# Side-chain swaps in a minibinder for a putative glycosyl transferase

The target was a putative glycosyl transferase from Enterobacteriaceae, possibly a single domain of it: MKILVYGINYSPELTGIGKYTGEMVEWMARQGHEVRVITAPPYYPEWQVGVNYSSWRYRREEGDATVWRCPLYVPKQPSTLKRLMHLGSFALSSFFPLMAQRRWKPDRIIGVVPTLFCTPGCAC

The starting design was a 67-residue minibinder: ESKYEKLRRLSYEANEKAKENGSKEAFLEFIEDFLKIDEEYPDENDDDGTPFFFYTPEAPVFIYRPP

Computed backbone of the complex, before any changes:
């Protein structure tokens, strides 16, 4: 089965949402599923992009799954407003890789919140 | 029970197990069950892009079948 995972936090983050998403993707790949991930560079919990990553460039990585890392705003001192800009920047930058996956025709899309897609219409 | 009702029940059970054990295994087990249920009921409902939303200890998650 073709599975697209969409979430701002992912491996190699060692704690929180990124850790669990990374474990889920690894597990699905071991089950024989074809997995692609659209995410950001690792930055949590330090709020600093990891050493070999960039916050302003797209990157494609190959491994157990194909991973697209999208540029985004990573504030050093997050606040309520900065977190919204952070989430919004990811929502905008991830739009192109996300739309490109329509040609791949995933059978399932798994989204891990927080993403801005839920924020504007969260009552829905 | 419909496919949707079964998925909600399984997600609730996985969430309760995760709260009790703090275990990522309950979350992975739910994902496997979700995928198996789709294989067992391929023509049932669907799935016009309506997402299935559930909570985990770490974050809310949604899963849907794109058209």
């Amino acid at each position: 089965m073709k599975i697209l995972v969409y979430g701002i936090n992912y491996s190699p983050e060692l704690t929180g949402i990124g850790k669990y998403t990374g474990e889920m993707v690894e597990w699905m790949a071991r089950q024989g599923h074809e997995v692609r991930v659209i995410t950001a560079p690792p930055y949590y919990p330090e709020w600093q992009v990891g050493v070999n990553y960039s916050s302003w460039r797209y990157r494609r990585e190959e491994g157990d799954a194909t991973v697209w890392r999208c540029p985004l705003y990573v504030p050093k001192q997050p606040s309520t407003l900065k977190r919204l800009m952070h989430l919004g920047s990811f929502a905008l930058s991830s739009f192109f890789p996300l739309m490109a996956q329509r040609r791949w025709k995933p059978d399932r899309i798994i989204g891990v919140v927080p993403t801005l897609f839920c924020t504007p219409g969260c009552a829905c | 029970e419909s496919k949707y009702e079964k998925l909600r029940r399984l997600s609730y059970e996985a969430n309760e197990k995760a709260k009790e054990n703090g275990s990522k295994e309950a979350f992975l087990e739910f994902i496997e069950d979700f995928l198996k249920i789709d294989e067992e009921y391929p023509d049932e409902n669907d799935d016009d892009g309506t997402p299935f939303f559930f909570y985990t200890p770490e974050a809310p998650v949604f899963i849907y079948r794109p058209p």

The site had two parts. The binder's second helix lay against the target's helical residues E23, M24 and W27 and reached as far as its R108. The binder's second strand, residues 59 to 64, paired with the target strand running from R108 to P114.

Every structure and binding effect here came from prediction, so each is a plausible guess rather than a measurement. Each variant was compared with the working design, meaning the best one up to that point.

## 1. K24V and F62Y

Binder K24 formed a salt bridge with target E23, while F62 touched target G111 and C118 and shared a backbone hydrogen bond with G111. The predicted effect of the pair was negative, and the variant could not be placed reliably on the target. Valine cannot make the salt bridge, a plausible cost, although the swaps were not separated.

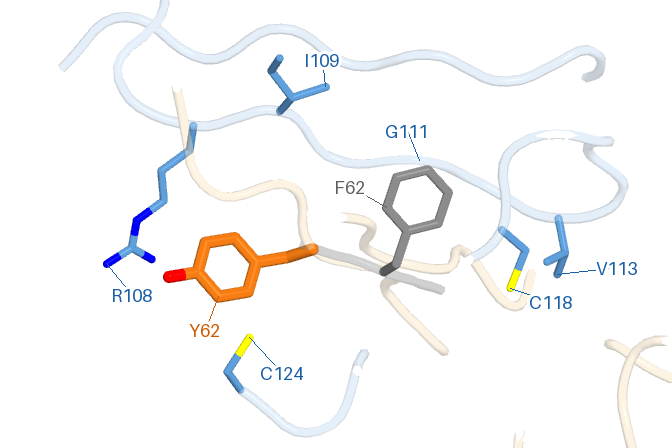
F62Y near target G111, V113 and C118, with the old side chain gray, the new one orange and target residues blue. Only one of the repeated predictions is pictured each time, with dashes for its possible hydrogen bonds; a bond that most other predictions lack is treated as absent in the text.

## 2. L28F and P66D

The binder's L28 rested against target M24 and W27, and its P66 against target P106 through I109. With both swapped, predicted affinity fell and the binding position became uncertain. A rigid ring may have fitted poorly at 28, or aspartate may have been unwelcome near the target's acidic D107.

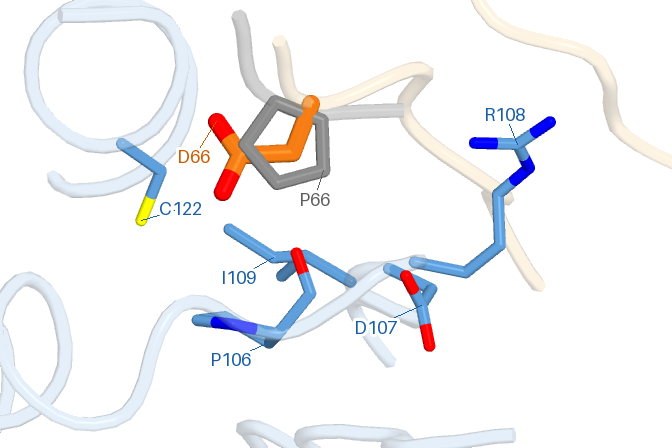
P66D beside target P106, D107, R108 and I109.

## 3. L28Y and F62H

This variant put polar rings in place of binder L28, which met target M24 and W27, and F62, which met target G111 and C118. It was inferior by the score and gave no trustworthy complex. A second aromatic at 28 had now accompanied a loss, suggesting a shape problem, though histidine could also have contributed.

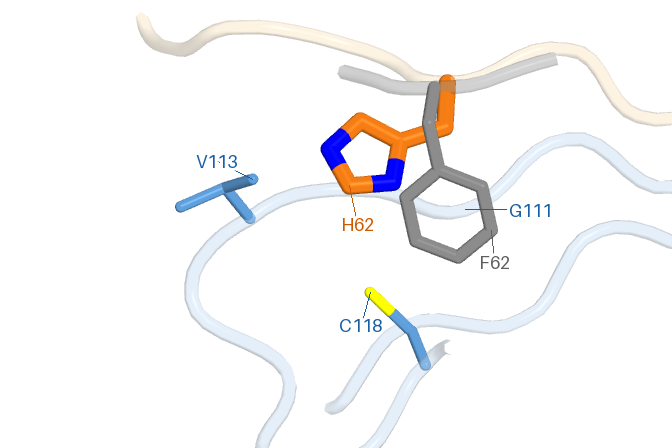
F62H with target G111, V113 and C118.

## 4. I63V

Binder I63 lay against target I110 in the paired strands. Shortening it by one carbon was predicted to be damaging, and no dependable binding arrangement emerged. Valine suits strands well, so the likelier cause was lost hydrophobic reach toward target I110.

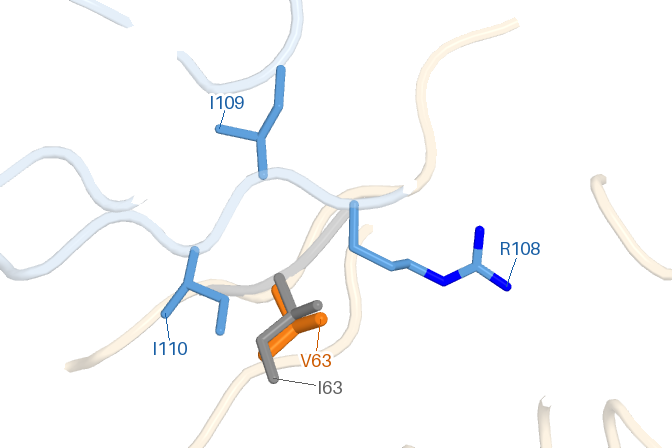
I63V next to target R108, I109 and I110.

## 5. R65Q and P66V

Binder R65 touched target R108 despite their shared positive charge, and P66 covered target P106 through I109. The modelled interface deteriorated, leaving the binder's placement in doubt. Any relief of repulsion was apparently not enough. Both replacements of P66 had come with losses, hinting that its rigid ring mattered, but neither was made alone.

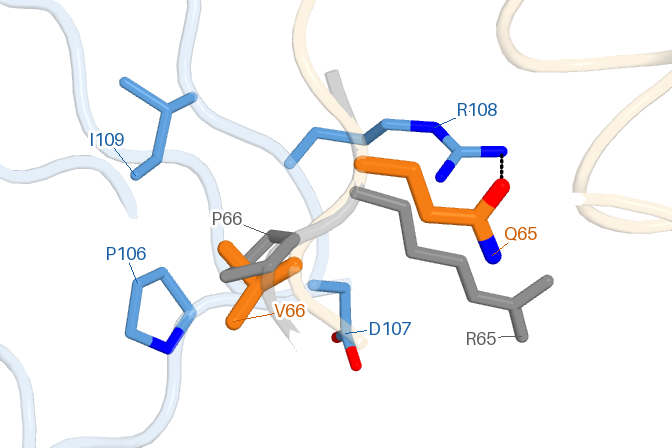
R65Q and P66V alongside target P106 through I109.

## 6. L28M

Binder L28, in contact with target M24 and W27, became methionine. Predicted affinity rose, and this variant became the working design.

The new side chain kept both partners while its neighbors adjusted. Binder F27 gained contact with target Y20, F34 with target R108, and L35 moved from target M1 to target M28, although binder E58 and A59 each lost some contact. Methionine is hydrophobic but unbranched and flexible, which probably let the helix settle more comfortably than leucine or a ring allowed.

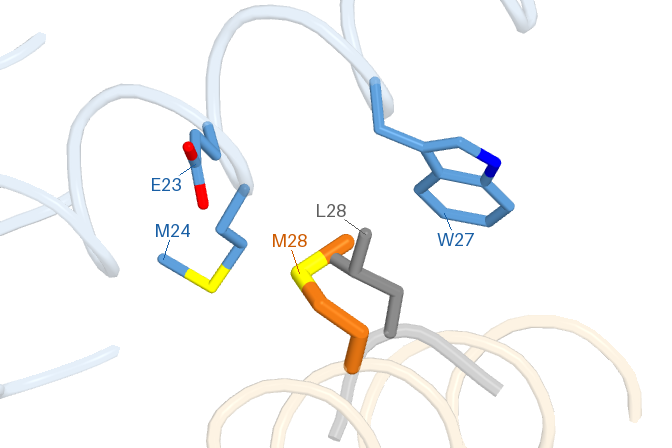
L28M facing target E23, M24 and W27.

## 7. E58F and V61T

Binder E58 touched target G16 and hydrogen-bonded to the backbone of I17, while V61 leaned on target V112. The swaps were predicted to be tolerated, without displacing the working design. F58 reached target G16 and Y20, but T61 only grazed target I110 through V112, and binder F27 and I31 lost target M24. Gains and losses may have cancelled.

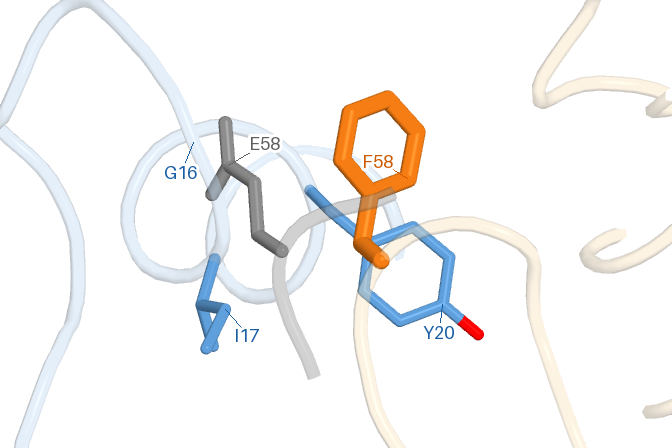
E58F near target G16, I17 and Y20, with the old binder overlaid on the new pose.

## 8. E39K

Binder E39 touched target M1 and H33. Reversing its charge left predicted affinity about the same, and the working design stayed. Lysine made only glancing contact with target M1, so the glutamate's contacts probably contributed little.

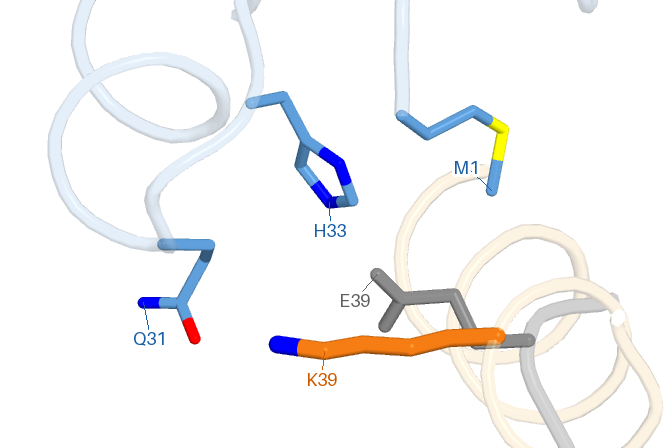
E39K near target M1, Q31 and H33.

## 9. E32N and F62Y

Binder E32 touched and hydrogen-bonded to target W27, and F62 lay over target G111. The predicted effect was neutral, so neither swap was kept.

N32 merely brushed target W27 and Q31. Y62 retained the backbone bond to target G111, touched V113 and hydrogen-bonded to the backbone of C118, perhaps offsetting that loss. Tyrosine could be accommodated in this setting, which cast more suspicion on K24V in variant 1.

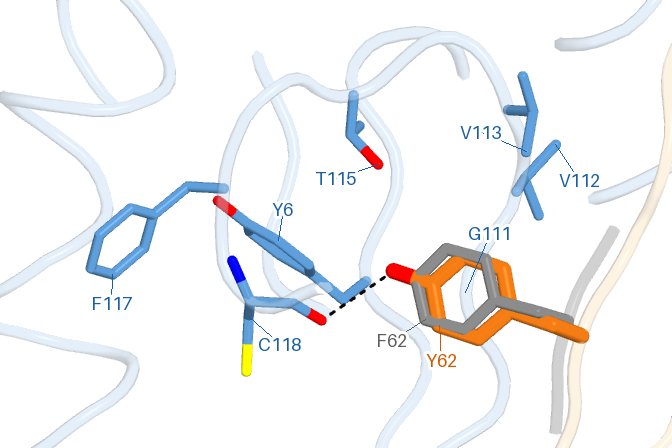
F62Y among target G111, V113, T115 and C118.

## 10. M28R and E39L

Binder M28 sat against target M24 and W27, and E39 against target M1 and H33. Predicted affinity fell sharply, and the complex could no longer be modelled with confidence. Since position 39 had accepted lysine, the likelier culprit was arginine bringing a charge onto a hydrophobic patch.

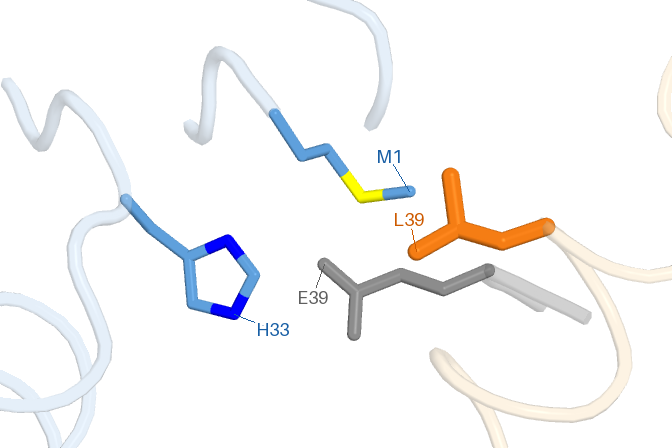
E39L beside target M1 and H33.

## 11. P60T and F62A

In the working design, binder P60 only skimmed target G111 through V113, while F62 met target G111 through both ring and backbone. The modelled interface improved greatly, and both swaps were carried forward.

T60 formed a backbone hydrogen bond with target V113, and A62 kept the one with G111. Binder P57 and E58 gained backbone bonds to target T115, as E58 gave up its contact with G16 and its bond to I17. Threonine favors strands and has the backbone NH that proline lacks, while alanine removes bulk. Either or both may have let the strand pairing extend.

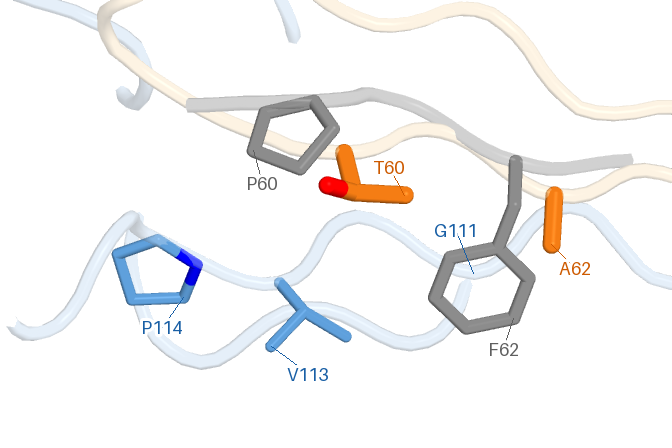
P60T and F62A along target G111, V113 and P114.

## 12. K24R and D38N

Binder K24 touched target Y20 and formed a salt bridge with E23; D38 touched target M1 and formed one with R108. The variant was inferior by the score. R24 preserved the lysine's contacts, whereas N38 reduced the salt bridge to a hydrogen bond, making the lost negative charge the more likely cause.

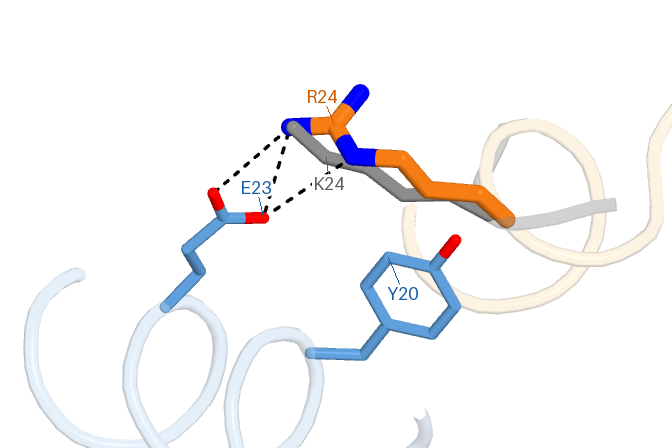
K24R with target Y20 and E23.

## 13. I31M and A62P

Binder I31 touched target M24, and the backbone of A62 bonded to target G111. The swaps were predicted to be severely damaging, and no credible docked arrangement remained. Proline cannot donate a backbone hydrogen bond and probably disrupted the strand pairing, though I31M may have added to the harm.

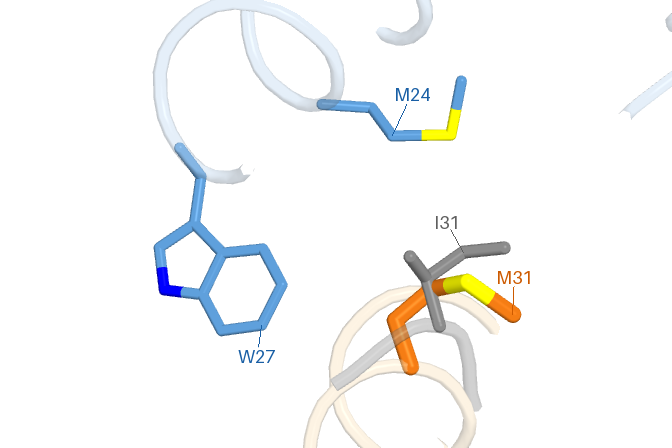
I31M near target M24 and W27, with the variant overlaid on the earlier design's pose.

## 14. I31F and F34Y

Binder I31 lay against target M24, and F34 against target R108. The predicted effect of enlarging both was negative. F31 now met target I3, W27 and M28, and Y34 added a hydrogen bond to target R108, but binder K24 and F27 lost target Y20. The extra bulk may have nudged the helix out of place despite the new contacts.

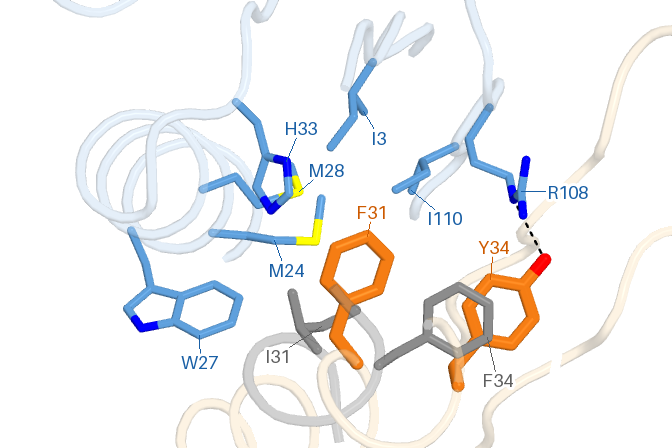
I31F and F34Y among target I3, M24, W27, M28 and R108.

## 15. K6L and Y64S

Binder K6, in the first helix, had no lasting target contact. Y64 touched target I109 and paired with its backbone. The variant was predicted to be advantageous and became the working design.

L6 also made no lasting contact, and S64 kept only the backbone bond. Binder K3 no longer sat near the like-charged target R108, and binder P66 lost contact with that arginine. Reduced repulsion may have helped, but the contacts did not clearly explain the gain or assign it to either swap.

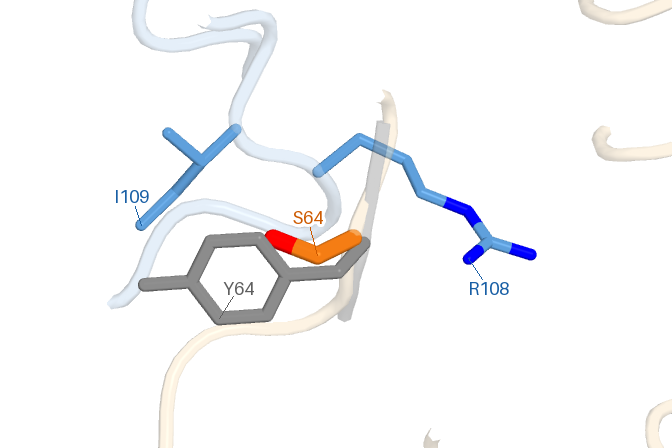
Y64S next to target R108 and I109.

## 16. E32T and E58S

Binder E32 touched target W27, while E58 touched target I17 and bonded through its backbone to T115. Predicted affinity fell. T32 still met W27 and S58 kept the T115 bonds, but the contact with I17 disappeared. Serine may have been too short, given that the larger phenylalanine had been tolerated earlier, though E32T could share the blame.

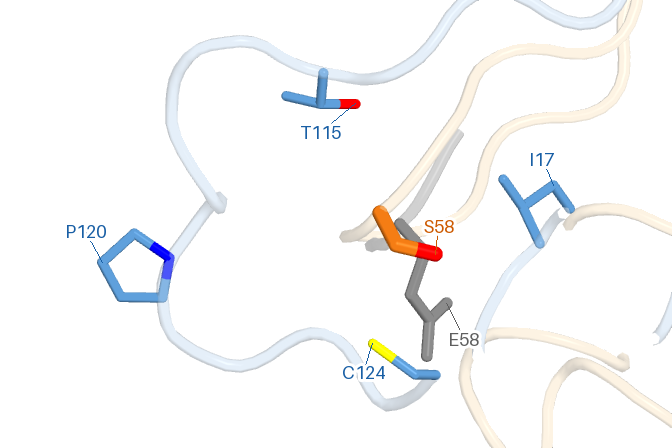
E58S near target I17 and T115.

## 17. F34Y and E44D

Binder F34 rested on target R108, whereas the loop residue E44 had no stable target partner. The modelled interface deteriorated markedly. Y34 hardly reached target R108, and D44 remained without a partner. Binder K3 again approached target R108, and D38 lost target M1. Both variants carrying F34Y had fared worse, which implicated the hydroxyl, but these modest shifts did not account for so large a drop.

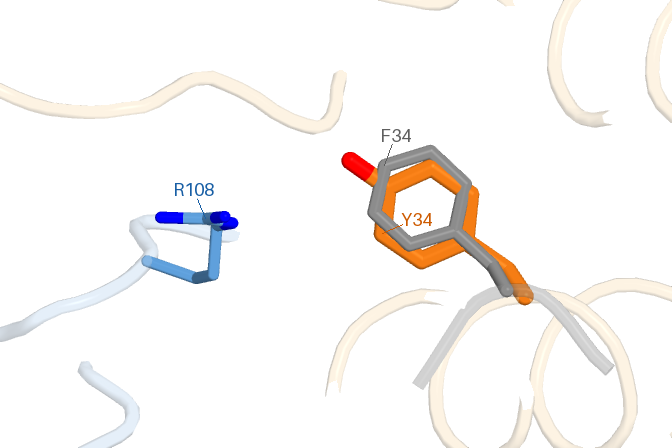
F34Y beside target R108.

## The final design

The best design overall was variant 15, carrying K6L, L28M, P60T, F62A and Y64S: ESKYELLRRLSYEANEKAKENGSKEAFMEFIEDFLKIDEEYPDENDDDGTPFFFYTPEATVAISRPP

It was far superior to the start by the score, and its interface was predicted with confidence.

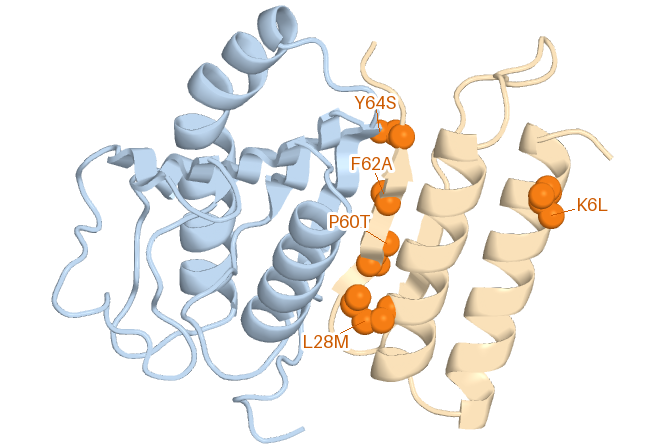
The whole final complex, with the target pale blue, the binder pale orange and side chains changed from the start as orange spheres.

## What this target wants from a binder

The predictions favored an extended strand pairing, with binder backbone bonds from positions 57–59 to target T115, from 60 to V113, from 62 to G111 and from 64 to I109. Threonine at 60, alanine at 62 and serine at 64 suited it, though each arrived with another swap. Binder 63 needed isoleucine's reach toward target I110, and P66 seemed worth keeping against target P106 and I109.

On the binder's helix, they favored flexible, hydrophobic methionine at 28 against target M24 and W27, supported by F27, I31 and L35, with F34 against target R108. Complementary charges flanked this patch, positive at binder 24 for target E23 and negative at binder 38 for target R108. Binder 39 accepted either charge.

The predictions argued against valine at binder 63. Less directly, because the swaps came in pairs, they also disfavored proline at 62, rings or arginine at 28, replacing I31, tyrosine at 34, serine at 58 and giving up either salt bridge.